The target is a rhodanese-like domain-containing protein from Archaea.

Target sequence: MTSFPIITAEELRGRLYSRQNILILDTNEKEYYDNGHIPGAKHLPYQGMVMELRKMNIPKNMEVITYCKNSMCTACHIAAEKLKILGYTNIKILVEGTDGWAKAGFRLEK

Starting minibinder sequence: EEEEEEEESEAQRKRKLLLLKTLFFDFVAIYKNPDFDDDLKEAFKDFFKENGLEEFFDAFLSLFS

This is the structural model for those sequences.
Amino acid sequence: MTSFPIITAEELRGRLYSRQNILILDTNEKEYYDNGHIPGAKHLPYQGMVMELRKMNIPKNMEVITYCKNSMCTACHIAAEKLKILGYTNIKILVEGTDGWAKAGFRLEK
Amino acid sequence: EEEEEEEESEAQRKRKLLLLKTLFFDFVAIYKNPDFDDDLKEAFKDFFKENGLEEFFDAFLSLFS
Repeated sequence: MTSFPIITAEELRGRLYSRQNILILDTNEKEYYDNGHIPGAKHLPYQGMVMELRKMNIPKNMEVITYCKNSMCTACHIAAEKLKILGYTNIKILVEGTDGWAKAGFRLEK
Repeated sequence: EEEEEEEESEAQRKRKLLLLKTLFFDFVAIYKNPDFDDDLKEAFKDFFKENGLEEFFDAFLSLFS
């Protein structure tokens, strides 16, 4: 299993404010995504993501950030490994997830 | 084999098994799809080979010959 670079909630918020060209993937179940996700995040659980990513035409060198609920969940790690196999070269994980984002005081989007 | 990487935890092992399962399902979904190039299909096969599953994978594909 790959050791992916970690991004903090503060660093990710900075990316959003600077309008960097990034892709944020919420790997939670749809119900959790609908109840609150990081601003601009797309819902993309690791099941079926190969087919969905193809439809999106994402450059392989784009910064892609995966997250799930908190440091105990595994879905974002599986998604990151799939991204690596698909040829993406700039993958980071927000290991603290939506729980950490909210704890930092940052607003979730619905 | 009990000779495992010292860094691998029980959680990491379970994650790896889940990754292998979901990747196999993904490959089943794409192997006849001409929109997916041979480089990607080969990357999947290489990943399975690295995990000792190449013959299982090849046997699966032969069921559709």

Every structure and every effect on binding described here is a computer prediction, not a measurement.

Q: With the starting design as the reference, what happens on changing the binder's R to F at position 15 and A to Q at position 43?

A: The variant performs about the same in silico, so the reference stays. In the binder's first helix, R15 lies against target M1, T74 and H77. F15 gives up T74 and reaches I78 and E81, while binder L19 shifts from target M1 to I78. Q43, in the second helix, only grazes target I85 and L86. The contacts are rearranged without a clear net benefit.

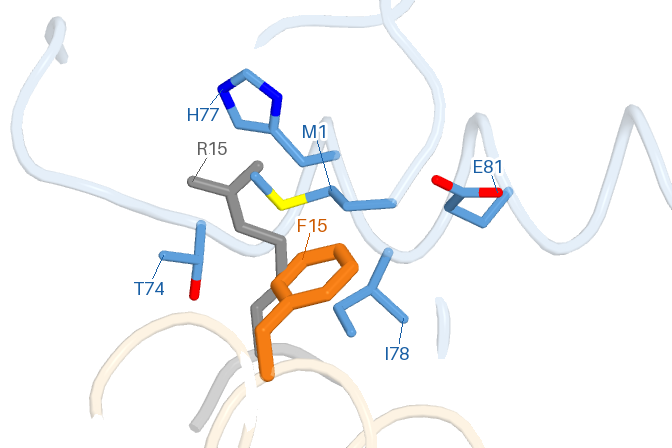
R to F at position 15, with the old side chain gray, the new one orange, and target M1, T74, H77, I78 and E81 blue. Dashes in these pictures mark polar contacts in a single prediction; only those that persist from model to model count as bonds in the text.

Q: What about E to Q at position 3, in the binder's opening loop?

A: The calculation has no real preference, and the change is not kept. Neither side chain holds a contact with the target. A salt bridge appears elsewhere, between binder D35 and target R54, without making an evident difference.

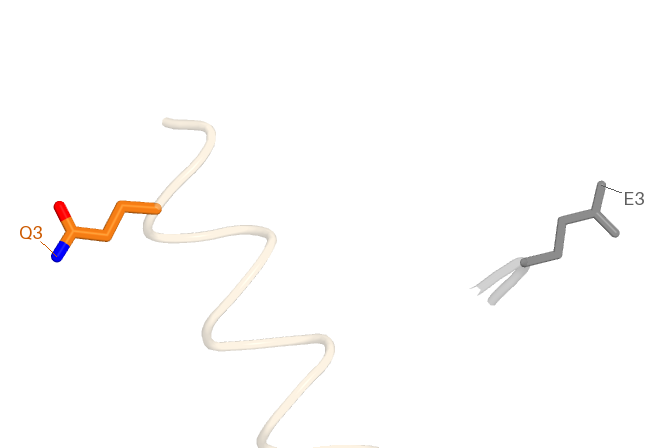
E to Q at position 3, with the old binder overlaid on the new pose and no target residue nearby.

Q: Suppose we change I to T at position 30, D to T at position 35 and F to M at position 36. What follows?

A: This variant underperforms badly in silico and is dropped. In the reference, I30 on the first helix brushes target V50 and M51. In the following loop, the backbone of D35 hydrogen-bonds to target R54, and F36 rests against M51 and R54. The variant cannot be placed reliably on the target. Reduced hydrophobic coverage may be the cause, but no one change can be blamed.

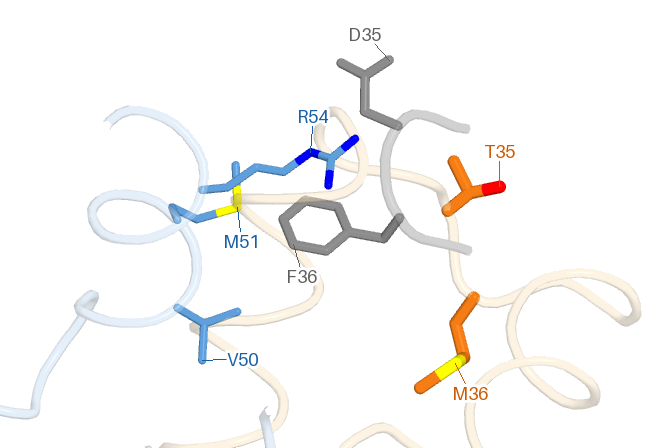
F to M at position 36 and D to T at position 35, overlaid on the reference pose beside target V50, M51 and R54.

Q: How does N to Q at position 51, in the second helix, fare?

A: It comes out about level in the calculation and is set aside. The amide side chain grows by one carbon, and neither version engages the target consistently.

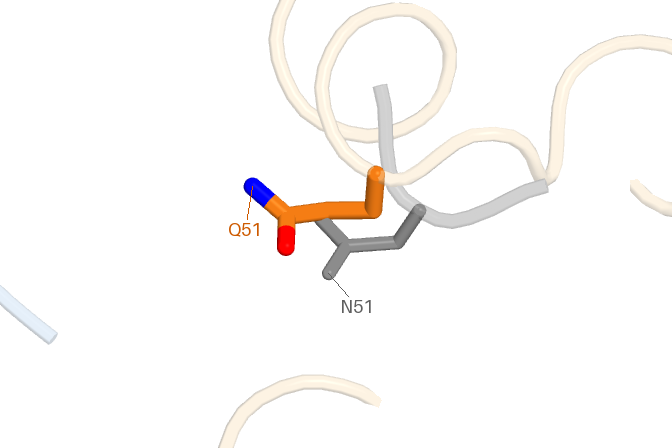
N to Q at position 51, with no target residue close enough to show.

Q: And E to P at position 2?

A: The computed result is much the same, leaving the reference in place. Proline removes a charge and restricts the backbone, but this loop position has no lasting target contact before or after, which probably explains the tolerance.

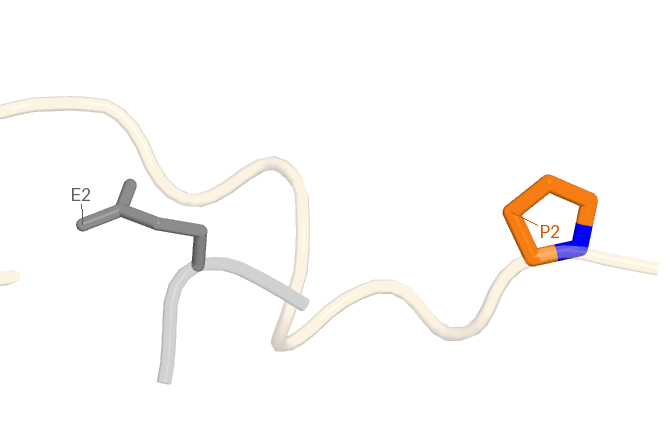
E to P at position 2, with the old binder superimposed on the new pose and no target residue in range.

Q: What does I to K at position 30 do?

A: It is strongly disfavored by the calculation and discarded. I30 only skims target V50 and M51, yet with lysine no dependable binding pose emerges. A charged group is probably a poor neighbor for these nonpolar side chains. Even a position with faint contacts can be sensitive to chemistry.

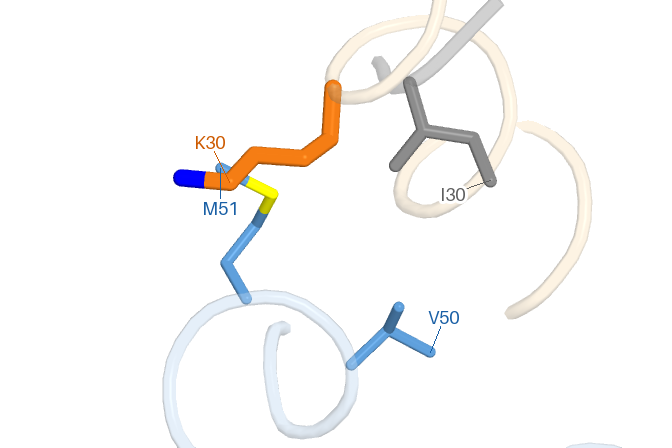
I to K at position 30, overlaid on the reference pose near target V50 and M51.

Q: What comes of T to Y at position 22, midway along the first helix?

A: The variant falls far below the reference in silico and is not kept. T22 fits against target Y46 and K82 and hydrogen-bonds to K82, whereas the tyrosine variant has no convincing pose. Tyrosine also carries a hydroxyl, but at the end of a large ring, so it probably crowds the site and misplaces the bonding group.

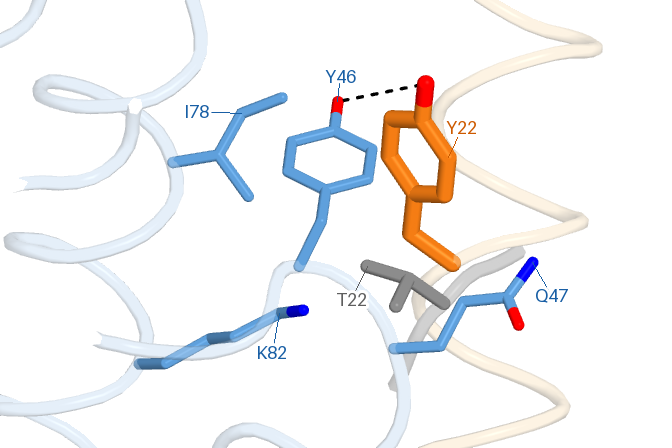
T to Y at position 22, among target Y46, Q47, I78 and K82.

Q: How about F to Y at position 44, in the second helix?

A: The calculation treats the two about equally, and F44 stays. Phenylalanine leans on target I85, while tyrosine loses that contact and just reaches target V50. That particular contact with I85 appears dispensable.

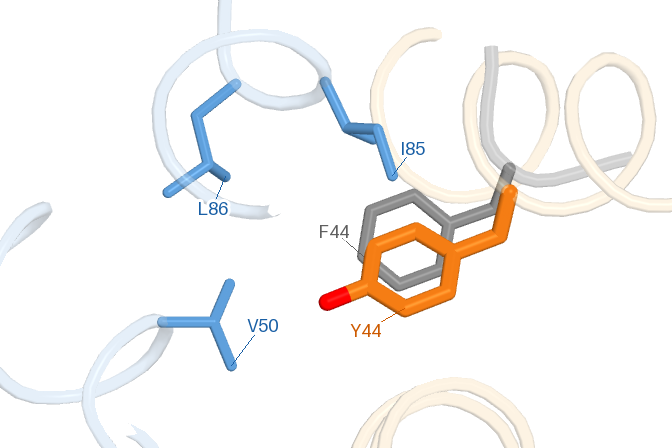
F to Y at position 44, with target V50, I85 and L86.

Q: What if E to Q at position 3 is paired with D to E at position 35?

A: The pair is roughly neutral in silico and is not adopted. Position 3 still has no stable target partner. Binder residue 35 bonds to target R54 through its backbone, so the bond can survive a longer side chain. Binder F44 loses its contact with target I85, again at no apparent cost.

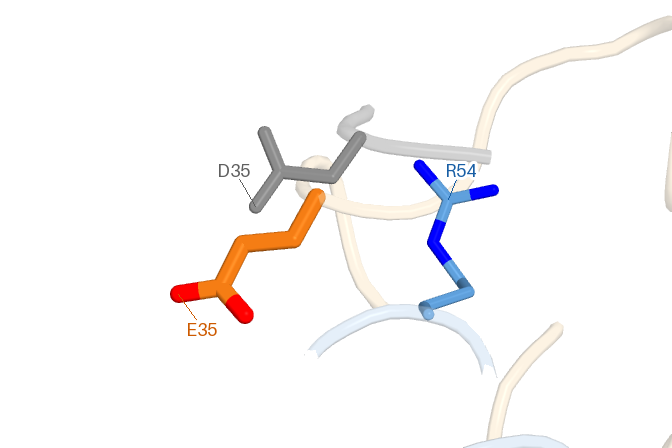
D to E at position 35, beside target R54.

Q: Take D to S at position 26 together with A to G at position 43. What do you expect?

A: The calculation heavily disfavors this variant, and the reference stands. D26, on the first helix, contacts target V50 and forms a salt bridge with target K82, while A43 is only marginally in touch with target I85. The variant yields no trustworthy pose. Serine cannot supply the negative charge, and glycine tends to loosen helices, so either change could contribute.

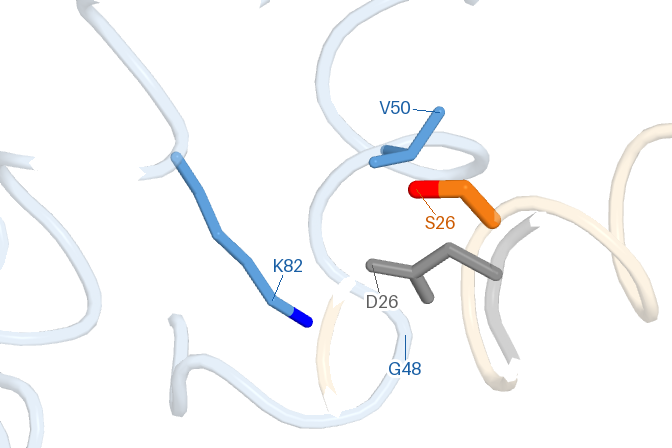
D to S at position 26, overlaid on the reference pose with target G48, V50 and K82.

Q: What is the effect of R to S at position 15 plus F to K at position 36?

A: The variant underperforms in silico and is left behind. S15 keeps only a faint contact with target M1, losing T74 and H77, and K36 abandons target M51 and R54. The bond from binder D35 to target R54 also goes, as does the contact of binder L40 with target L86. Binder D37 now forms a salt bridge with R54 and binder F44 meets target V50, but these apparently do not make up for the losses.

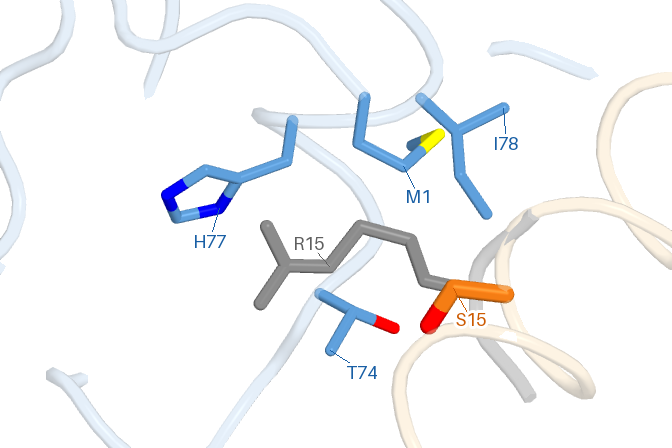
R to S at position 15, with target M1, T74, H77 and I78.

Q: Where do R to F at position 15, I to L at position 30 and E to D at position 42 lead?

A: To an approximate tie in silico, so none is kept. F15 again covers target M1, H77, I78 and E81. L30 settles against target V50 and M51, which isoleucine only brushes, but binder F36 lets go of target M51 and R54. Position 42, in the second helix, has no regular target contact either way. Gains and losses may be cancelling.

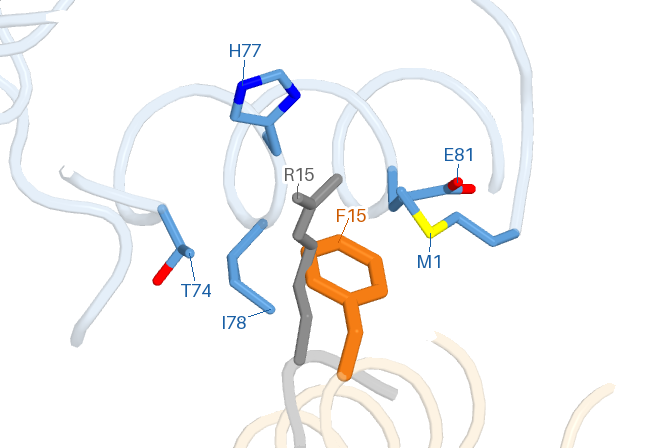
R to F at position 15, near target M1, T74, H77, I78 and E81.

Q: How does the binder respond to L to Y at position 23 and D to F at position 35?

A: It underperforms by a wide margin in silico, and both changes are discarded. L23, on the first helix, nestles against target K82 and I85, and the backbone of D35 bonds to target R54. The variant's placement is too uncertain to read contacts from. Tyrosine may be too bulky for leucine's spot, though replacing the loop's acid with a ring could also hurt.

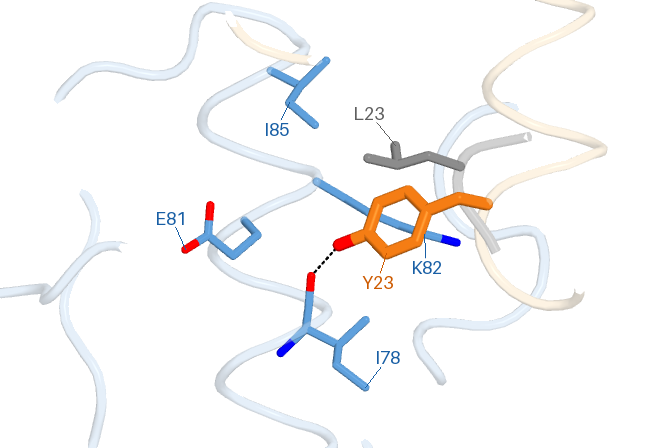
L to Y at position 23, with target I78, E81, K82 and I85.

Q: And if R to F at position 15 and I to L at position 30 come with Y to V at position 31?

A: This variant outperforms the reference in silico and replaces it. F15 covers target M1, H77, I78 and E81, and F36 again leaves the target. This time L30 reaches target R54 as well as V50 and M51, and binder L40 also meets R54. Neither Y31 nor V31, on the first helix, holds onto the target. The smaller residue may help its neighbors settle, although the earlier variant with F15 and L30 also differs at position 42, so the credit is uncertain.

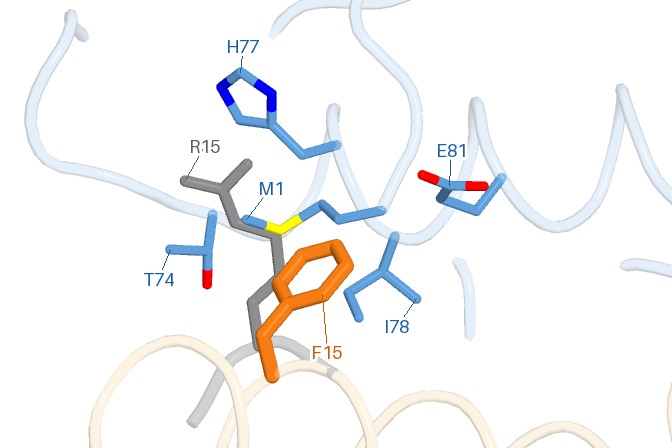
R to F at position 15, beside target M1, T74, H77, I78 and E81.

Q: From this new reference, what do F to I at position 27 and D to E at position 35 bring?

A: The calculation favors the pair, and both are carried forward. Position 27, on the first helix, has no persistent target contact in either form. E35 keeps the backbone bond to target R54 and now also lies against that residue. Elsewhere, binder T22 hydrogen-bonds to target Q47, binder F25 meets Q47 too, and binder D26 bonds to the backbone of target M49. The helix may be seating more closely, but neither change is tested alone.

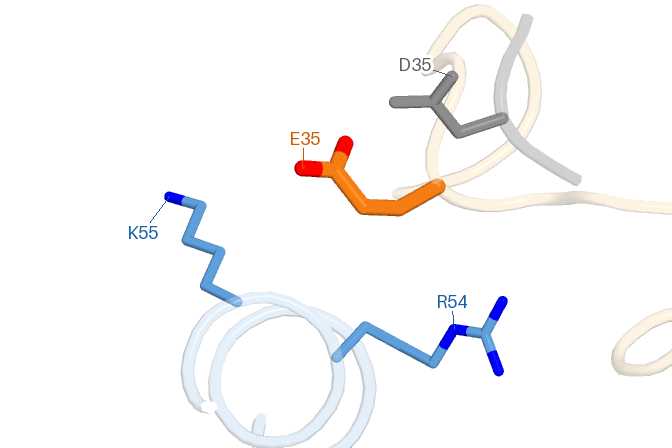
D to E at position 35, with target R54 and K55.

Q: What happens with L to F at position 23 and E to G at position 35?

A: The variant is sharply disfavored by the calculation and is not kept. F23 still contacts target K82 and I85, and G35 retains only the backbone bond to target R54. Binder L19 loses target I78, and binder T22 loses its bond to target Q47. The larger ring may nudge the helix out of place, or glycine may loosen the loop.

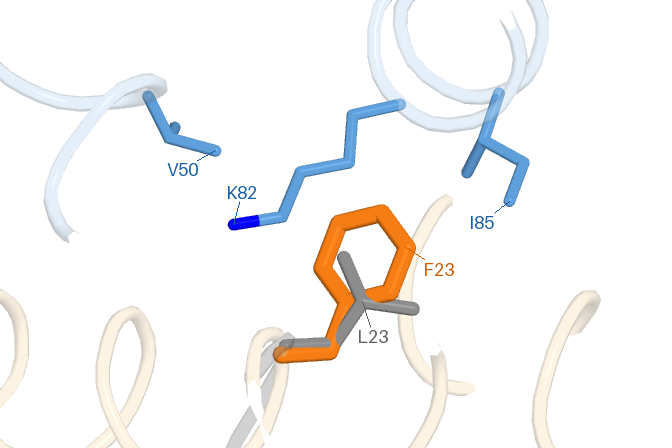
L to F at position 23, among target V50, K82 and I85.

Q: Consider F to L at position 15, L to E at position 23 and F to Y at position 47. How do they fare?

A: Together they underperform severely in silico, so the reference holds. There, F15 spans target M1, H77, I78 and E81, L23 meets K82 and I85, and F47 on the second helix also rests on I85. The variant finds no reliable pose. Glutamate might seem a partner for K82, but it would put a charge beside nonpolar I85. The other two changes may share the blame.

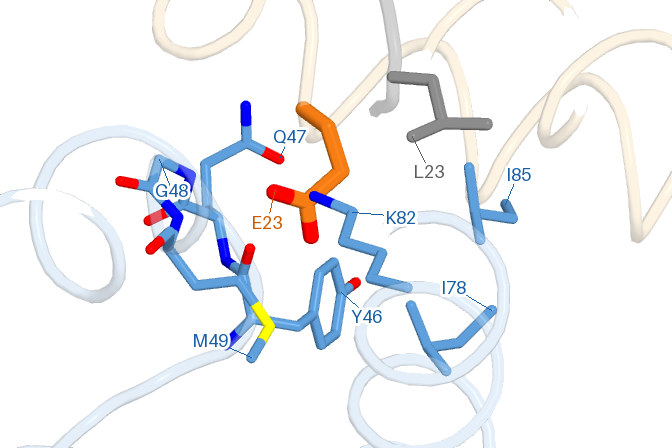
L to E at position 23, overlaid on the reference pose with target residues including Y46, I78, K82 and I85.

Q: What does N to Q at position 51 do on the current reference?

A: Here it is favored by the calculation, and the variant becomes the reference. Neither amide has a lasting target contact, so the contacts do not explain the gain. The same change is neutral on the starting design, which suggests that its effect depends on the surrounding sequence.

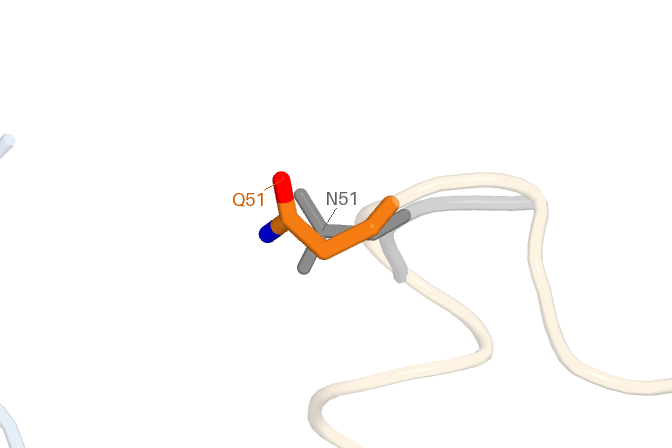
N to Q at position 51, with no target residue near enough to draw.

Q: What about L to P at position 23?

A: The variant greatly underperforms in silico and is dropped. Leucine sits against target K82 and I85, whereas proline gives no credible pose. Proline lacks the backbone hydrogen that helical bonding needs, so it probably distorts the first helix as well as removing leucine's packing.

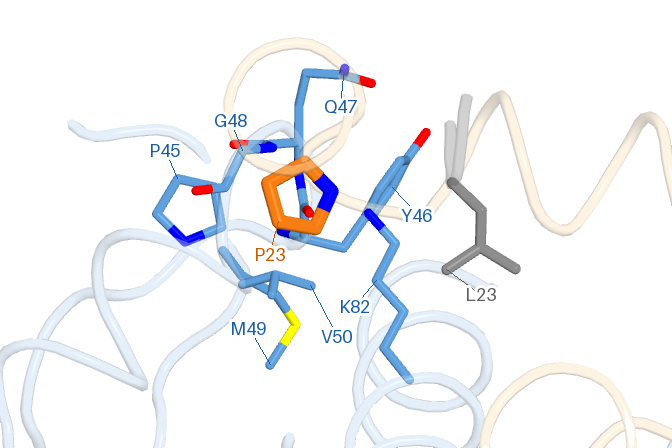
L to P at position 23, overlaid on the reference pose with target residues including Y46, V50 and K82.

The best design overall carries F15, I27, L30, V31, E35 and Q51. It far outperforms the start in silico, and its interface is predicted with confidence.

Final sequence: EEEEEEEESEAQRKFKLLLLKTLFFDIVALVKNPEFDDDLKEAFKDFFKEQGLEEFFDAFLSLFS

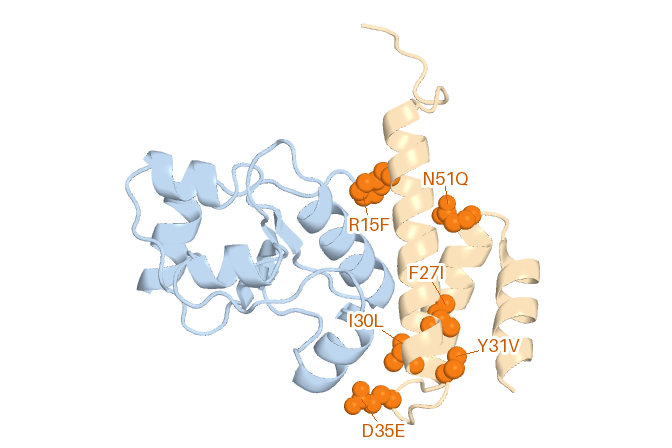
The final complex, with the target pale blue, the binder pale orange and the side chains that differ from the start as orange spheres.

The predictions favor a binder whose first helix carries most of the interface. In the best design, F15, L18 and L19 cover the area around target I78, and L23 meets target K82 and I85. A small hydroxyl-bearing T22 bonds to target Q47 and K82, binder F25 rests on Q47, and acidic D26 pairs with K82 while bonding to the backbone of target M49 and V50. Nonpolar L30 covers target V50 and M51. Beyond that helix, binder N33 touches target M51, acidic D37 pairs with target R54, and hydrophobic L40, F44 and F47 cover target V50, R54 and I85 between them.

The calculation disfavors a large ring at binder position 22, proline at 23 and lysine at 30. Variants with several changes also argue, less directly, against aromatic or acidic residues at 23, losing the acid at 26, and small polar residues at 15 or 30.